# Refining a nanobody against a DUF952 protein from Nitriliruptor

The surface this nanobody covers on its target, a DUF952 domain-containing protein from Nitriliruptor, is built from loops and neighbouring pieces of helix and strand. It offers a run of small residues, a pair of adjacent acidic side chains, and several aromatic and aliphatic groups.

Target sequence: MLVEQPVTPILHIAVATEWEAAGSSYAPPAFTEDGFVHCSAPHQIATVADARFAGREDLVVLTIDSTRLTAPVVWEDLADEGQQFPHVYGPIDRTAVLEARPYRPGPDGRFPRPL

Starting nanobody: QVQLQESGGGLVMTGGSLRLSCAVSGRISSLETLAWFRQAPGKEREFVSGMRWKNGRTYSADSVKDRFTISRDKTKNTVYLQMNSLKPEDTAVYYCAAFRWILDEETKDWTPYYYWGQGTQVTVSS

All structures and binding effects described here come from computational prediction, not from laboratory measurement. Residues are numbered sequentially along each chain, without an antibody numbering scheme. Each new design is made from the best one so far, called the working design, and compared with it.

## 1. S29Y

Binder Ser29, in CDR1, hydrogen-bonds to target Glu33. Compared with the starting nanobody, S29Y produces much looser predicted binding.

The variant has no reliable placement on the target. A bulky ring probably cannot put its hydroxyl where serine's sits. Ser29 stays.

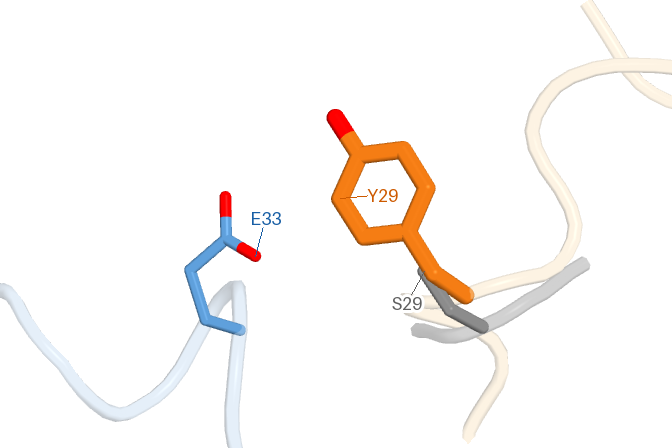
S29Y beside target Glu33, with the old side chain in gray, the new one in orange and the target in blue. These views use one predicted model apiece and draw its polar contacts as dashes; the text counts only contacts that most of the models share.

## 2. K54N

In CDR2, binder Lys54 hydrogen-bonds to the backbone of target Glu33 and rests against Asp34. The binder with K54N is predicted to be a far weaker hit than the working design.

No dependable complex emerges. Asparagine is shorter and neutral, so it may lack both the reach and the charge that suit this acidic patch.

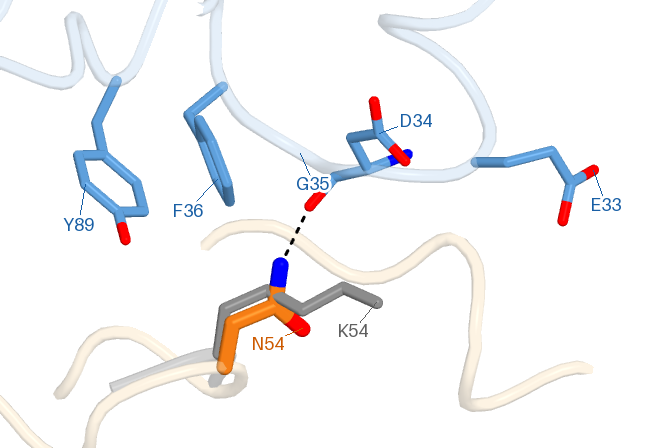
K54N with target Glu33, Asp34, Gly35, Phe36 and Tyr89.

## 3. T107I

Binder Thr107, in CDR3, only grazes target Gly23. Carrying T107I, the binder is severely impaired in modelled binding relative to the working design.

Its position on the target becomes uncertain, which so slight a contact does not explain. Threonine's hydroxyl might help shape the loop.

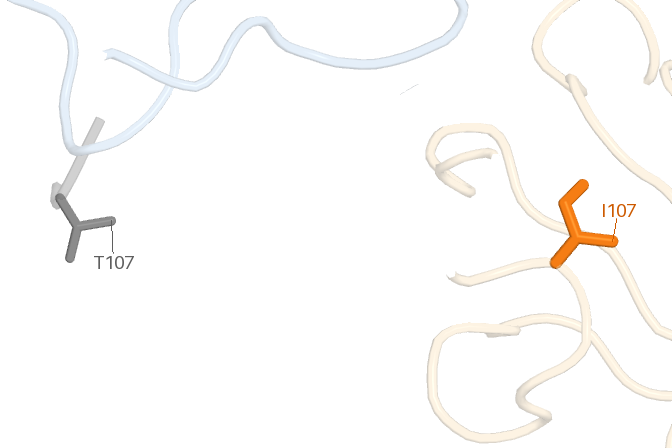
T107I laid onto the earlier design's pose, with no target residue near enough to draw.

## 4. R100E

Binder Arg100, also in CDR3, has no lasting contact with the target. As I read the prediction, R100E is a gain for binding, and it enters the working design.

Glu100 makes no lasting contact either, but other residues change partners. Binder Glu32 moves from target Tyr89 to Gly35, binder Lys54 shifts its hydrogen bond from the backbone of target Glu33 to that of Thr32, and binder Asn55 bonds to target Tyr89 instead of Glu76. The charge reversal may act indirectly, through loop conformation.

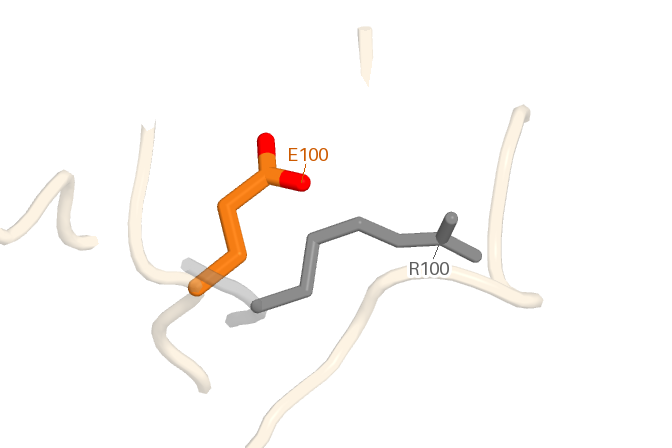
R100E, with no target residue near enough to draw.

## 5. W110Y

Binder Trp110, in CDR3, lies against target Ala27, Phe31 and Pro91. Compared with the working design, W110Y produces much looser computed binding.

Tyrosine touches the same residues, so the contacts alone do not account for the loss. Its smaller ring probably covers this nonpolar patch less fully.

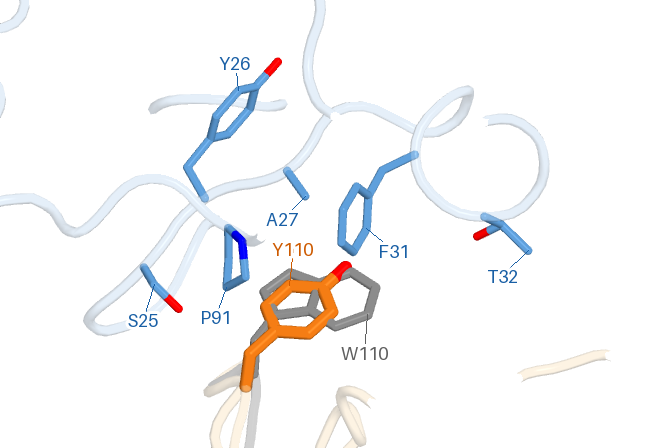
W110Y among target residues including Ala27, Phe31 and Pro91.

## 6. K54N/R57K/K108W/D109H

In CDR2, binder Lys54 bonds to the backbone of target Thr32, and binder Arg57 leans on target Leu78. In CDR3, Lys108 pairs backbone to backbone with target Gly23, while Asp109 bonds to both backbone and side chain of target Ser24. With these swaps, the binder is a far weaker predicted hit than the working design.

It cannot be placed with confidence. K54N was already damaging alone and may contribute, but the effects cannot be separated.

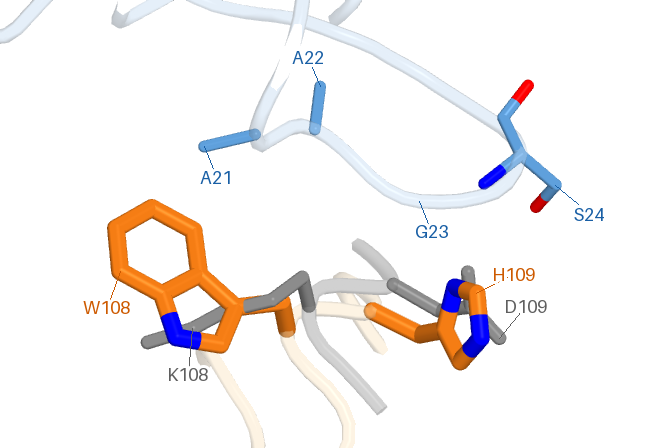
K108W/D109H laid onto the earlier design's pose, beside target Ala21, Ala22, Gly23 and Ser24.

## 7. I102V/K108R/D109S/T111V

These swaps all fall in CDR3, where Lys108 and Asp109 bond to target Gly23 and Ser24, and binder Ile102 and Thr111 have no regular target partner. Carrying them, the binder is expected to be greatly impaired in binding.

Arg108 and Ser109 preserve those hydrogen bonds, and Arg108 also meets target Ala22. Binder Lys54 and Asn55 gain contacts, while binder Glu32 and Arg57 lose their packing against target Gly35 and Leu78, respectively. This mixed picture neither explains so large a drop nor singles out a swap.

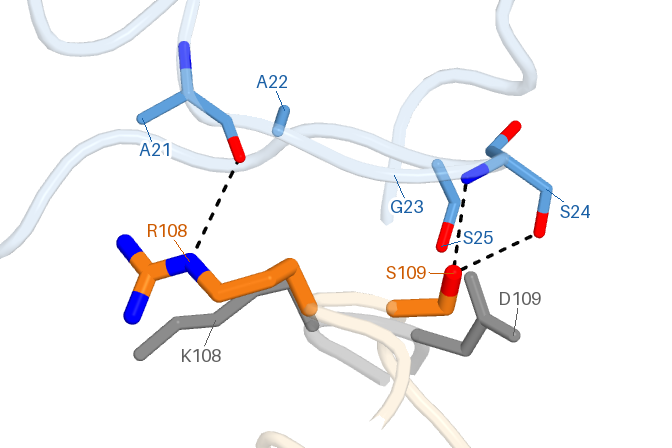
K108R/D109S along the target stretch from Ala21 to Ser25.

## 8. L31K

Binder Leu31, in CDR1, does not consistently touch the target. Judging by the model, L31K is a gain for binding, and it joins R100E in the working design.

Lys31 only brushes target Thr32 and Glu33, but the nanobody shifts position. Binder Arg52 leaves target Tyr89 and bonds to the backbone of Thr32 and Glu33, and binder Phe47 reaches target Pro72. Binder Glu32 and Lys54 let go of target Gly35 and Thr32, respectively. Extra positive charge near the acidic patch plausibly favors this arrangement.

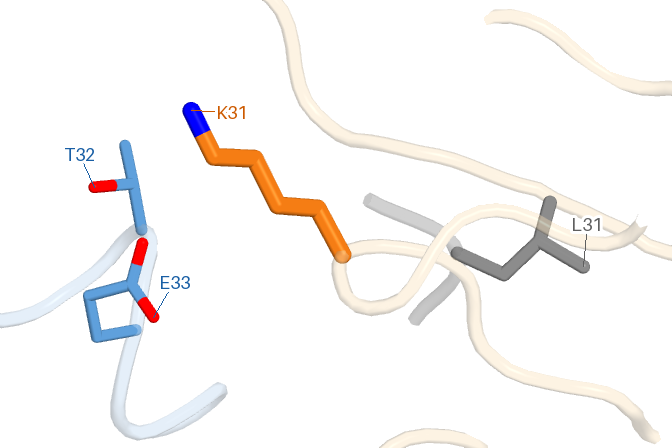
L31K next to target Thr32 and Glu33.

## 9. R52D

Binder Arg52, in CDR2, now bonds to the backbone of target Thr32 and Glu33 and lies over Gly35. The binder with R52D is computed to be a much weaker hit than the working design.

No trustworthy pose results. Aspartate cannot donate hydrogen bonds to backbone carbonyls, and target Glu33 and Asp34 probably repel it.

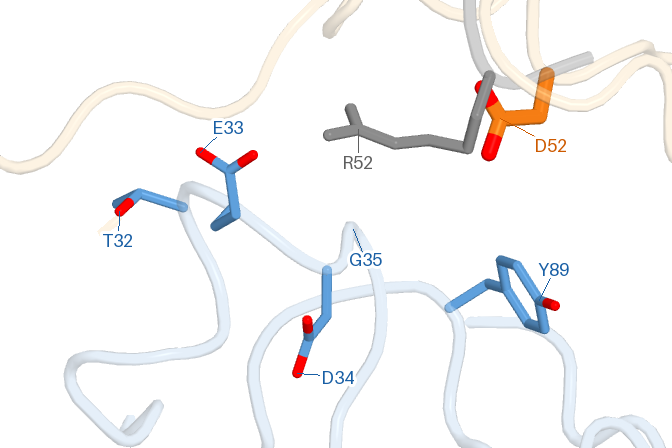
R52D with target Thr32, Glu33, Asp34, Gly35 and Tyr89.

## 10. R52K/K54I/Y59E/W110L

Binder Arg52 holds the target backbone at Thr32 and Glu33, and binder Lys54 forms a salt bridge with that glutamate. Tyr59 in CDR2 covers target Pro72, Val74 and Tyr89, while binder Trp110 covers target Ala27, Phe31, Thr32 and Pro91. Carrying these swaps, the binder is heavily impaired in predicted binding.

The complex is too uncertain to read. Removing a salt bridge and both aromatic side chains together probably costs too much, though no swap can be blamed individually.

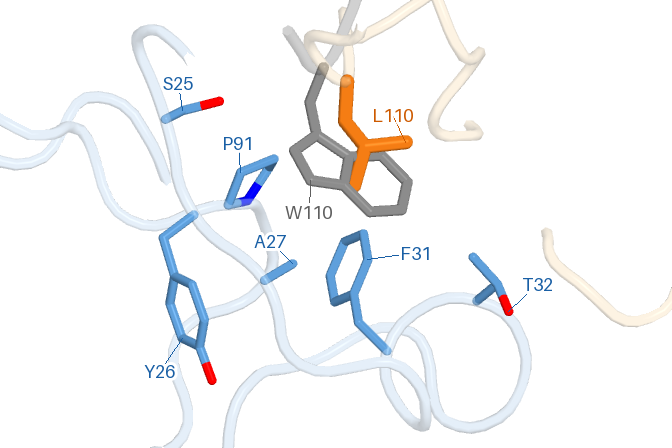
W110L with nearby target residues including Ala27, Phe31, Thr32 and Pro91.

## 11. K31I/Y59I/K108R/W110Y

Binder Lys31 skims target Thr32 and Glu33, and binder Lys108 engages target Ala22 and Gly23. The binder's Tyr59 and Trp110 occupy the patches around target Val74 and Phe31, respectively. I read this combination as a large predicted loss for binding.

The variant finds no convincing position. W110Y is a plausible contributor given design 5, but the other swaps may matter too.

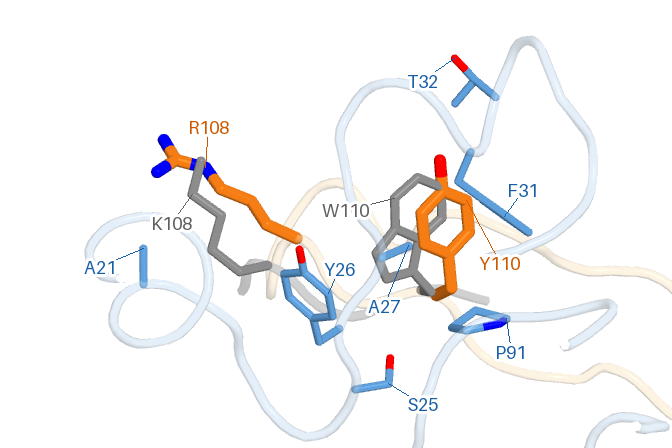
K108R/W110Y with target residues including Ala21, Ala27, Phe31 and Pro91.

## 12. R57L

Binder Arg57 now bonds to the backbone of target Asp34 and rests on Phe36 and Leu78. Compared with the working design, R57L produces roughly equivalent modelled binding, so it is not kept.

Leucine loses the hydrogen bond, retains the packing and adds target Tyr89. The added nonpolar contact may offset the lost polar one.

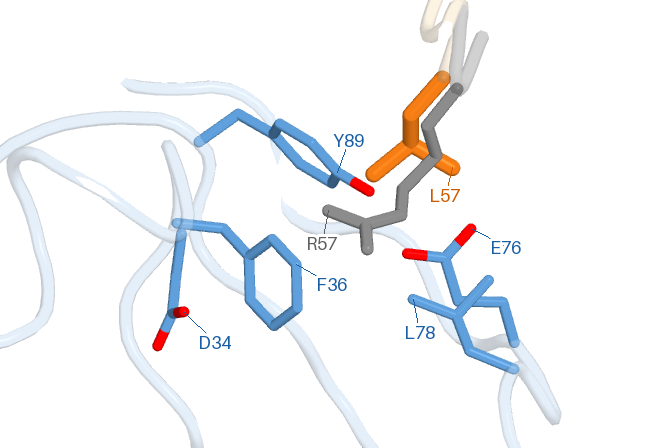
R57L amid target Asp34, Phe36, Glu76, Leu78 and Tyr89.

## 13. Y59S

The ring of binder Tyr59 spans target Pro72, Val74 and Tyr89. The binder with Y59S is expected to be a far weaker hit than the working design.

Serine still touches Val74 and Tyr89 but misses Pro72, and binder Trp110 gains a backbone hydrogen bond to target Ser25. That bond apparently cannot replace the surface a large ring buries.

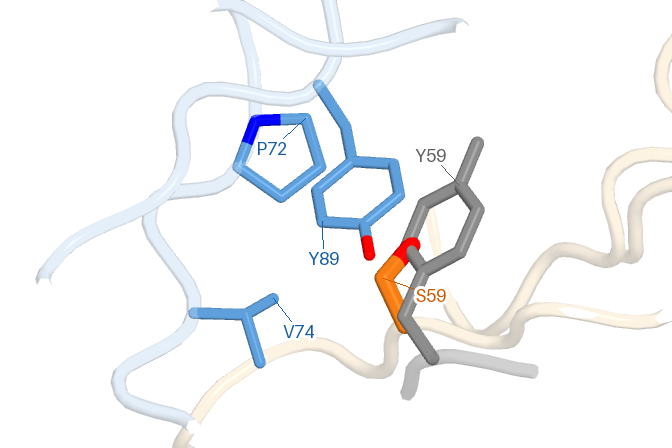
Y59S facing target Pro72, Val74 and Tyr89.

## 14. R52I/R57K/Y59R/D109E

Binder Arg52 and Arg57 bond to the target backbone from Thr32 to Asp34, binder Tyr59 covers the patch around target Val74, and binder Asp109 holds target Ser24. Carrying these swaps, the binder is sharply impaired in computed binding.

The pose moves. Ile52 meets target Pro72 and Tyr89, Lys57 meets target Val74, Arg59 has no stable partner, and Glu109 keeps the bonds to target Ser24. Binder Lys54 loses its salt bridge and binder Phe47 its packing. The likely cost is CDR2's collective grip on the acidic patch and the surface beside it.

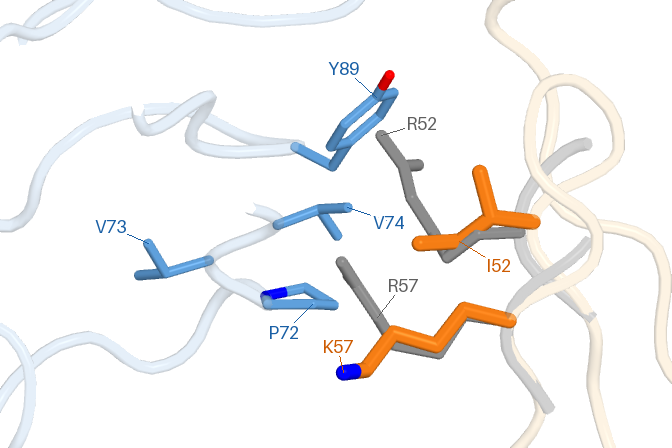
R52I/R57K near target Pro72, Val73, Val74 and Tyr89, with the old binder laid onto the new pose.

## 15. W110F

Binder Trp110 sits against target Ala27, Phe31, Thr32 and Pro91. On my reading of the model, W110F is a loss for binding.

Phenylalanine keeps all those partners except Thr32. The setback is milder than with tyrosine, although the working design has changed since then. Both results suggest that this patch prefers tryptophan's broader ring system.

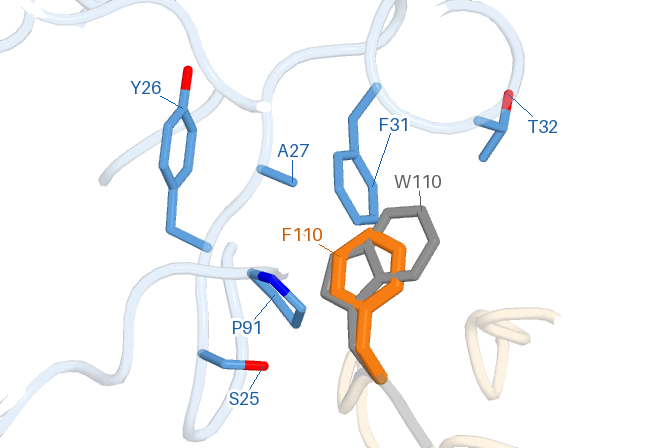
W110F with target Ser25, Tyr26, Ala27, Phe31, Thr32 and Pro91.

## 16. K108M

Binder Lys108 touches target Ala22 and shares a backbone hydrogen bond with Gly23. The prediction makes K108M essentially a non-event for binding, and lysine stays.

Methionine preserves both contacts and also reaches target Ala21. A bond between backbones needs no side-chain charge, which may explain why another long, flexible residue serves about as well.

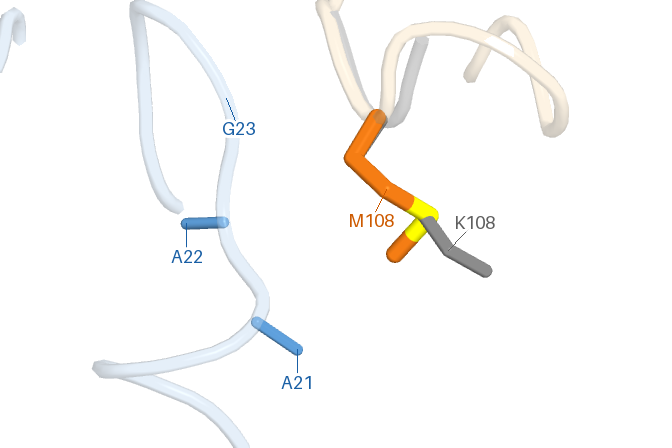
K108M beside target Ala21, Ala22 and Gly23.

## 17. R57T/I102V/T111V/Y113I

Binder Arg57 contacts target Asp34, Phe36 and Leu78, whereas Ile102, Thr111 and Tyr113 in CDR3 have no persistent target contact. Together, the swaps produce tighter predicted binding, and all enter the working design.

Thr57 nestles against target Val74, Glu76 and Tyr89, hydrogen-bonding to the latter two. Binder Arg52 trades the backbone of target Thr32 for that of Asp34, binder Arg52 and Asn55 gain contacts with target Tyr89, and binder Phe47 leaves target Pro72. The new CDR3 residues still do not engage the target. Threonine's compact mix of methyl and hydroxyl offers a plausible explanation, but indirect CDR3 effects cannot be excluded, so the credit belongs to the set.

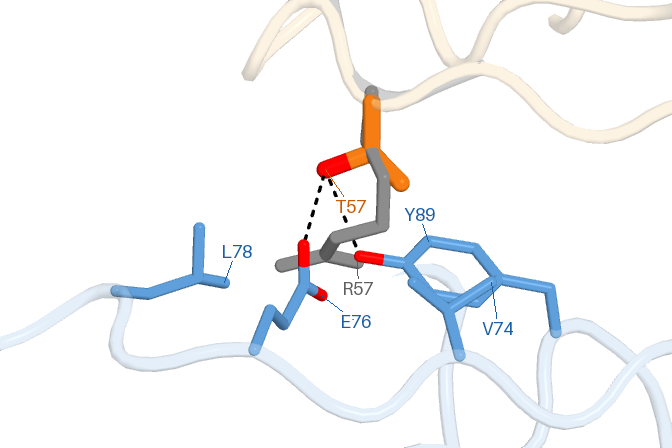
R57T near target Val74, Glu76, Leu78 and Tyr89, with the old binder laid onto the new pose.

## 18. Y59R

Binder Tyr59 still lies across target Pro72, Val74 and Tyr89. The binder with Y59R is modelled as a much weaker hit than the working design.

Arginine retains only Pro72. Since neither small serine nor long arginine substitutes, this site probably favors a broad, largely nonpolar face.

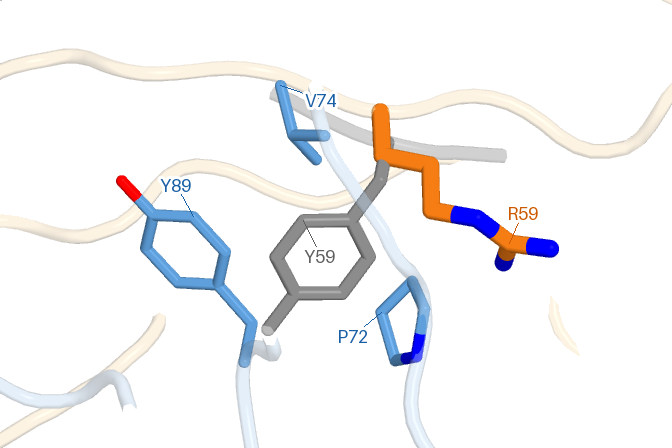
Y59R beside target Pro72, Val74 and Tyr89.

## The resulting nanobody

The best overall is design 17, which carries L31K/R57T/R100E/I102V/T111V/Y113I and is predicted to bind far better than the starting nanobody.

Final sequence: QVQLQESGGGLVMTGGSLRLSCAVSGRISSKETLAWFRQAPGKEREFVSGMRWKNGTTYSADSVKDRFTISRDKTKNTVYLQMNSLKPEDTAVYYCAAFEWVLDEETKDWVPIYYWGQGTQVTVSS

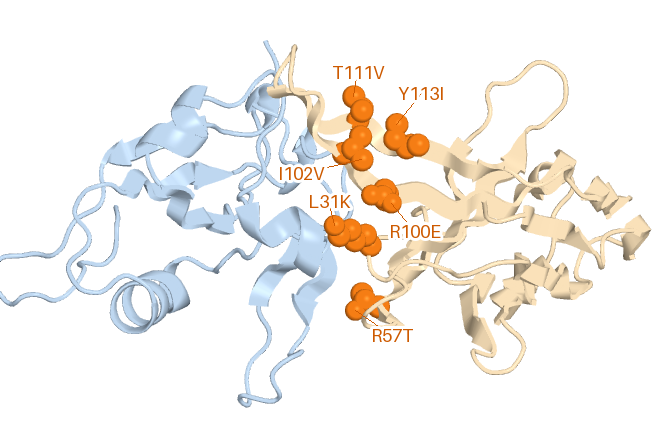
The whole final complex, with the target in pale blue, the binder in pale orange and side chains that differ from the start as orange spheres.

## What this target wants from a binder

The predictions favor large aromatic side chains on the nonpolar patches: binder Trp110 against target Tyr26, Ala27, Phe31, Thr32 and Pro91, and binder Tyr59 against target Pro72, Val74 and Tyr89. Binder Trp101 also covers target Phe31, Gly90 and Pro91, although no swap tests it.

Around target Glu33 and Asp34, they favor long, positively charged hydrogen-bond donors. In the final model, binder Lys31 forms a salt bridge with target Glu33, while binder Arg52 and Lys54 bond to the backbone of this patch.

Binder position 57 is more permissive, accepting arginine or leucine and, in the best combination, a threonine that bonds to target Glu76 and Tyr89. Binder position 108 holds target Gly23 through its backbone and accepts lysine or methionine. Its neighbour Asp109 bonds to target Ser24, but is never swapped alone, so its requirements remain open.

The predictions argue against smaller rings at binder position 110, serine or arginine at 59, an acid at 52, asparagine at 54 and tyrosine at 29. They also favor keeping binder Glu100 and Thr107, a reminder that residues with little or no target contact can still shape the result.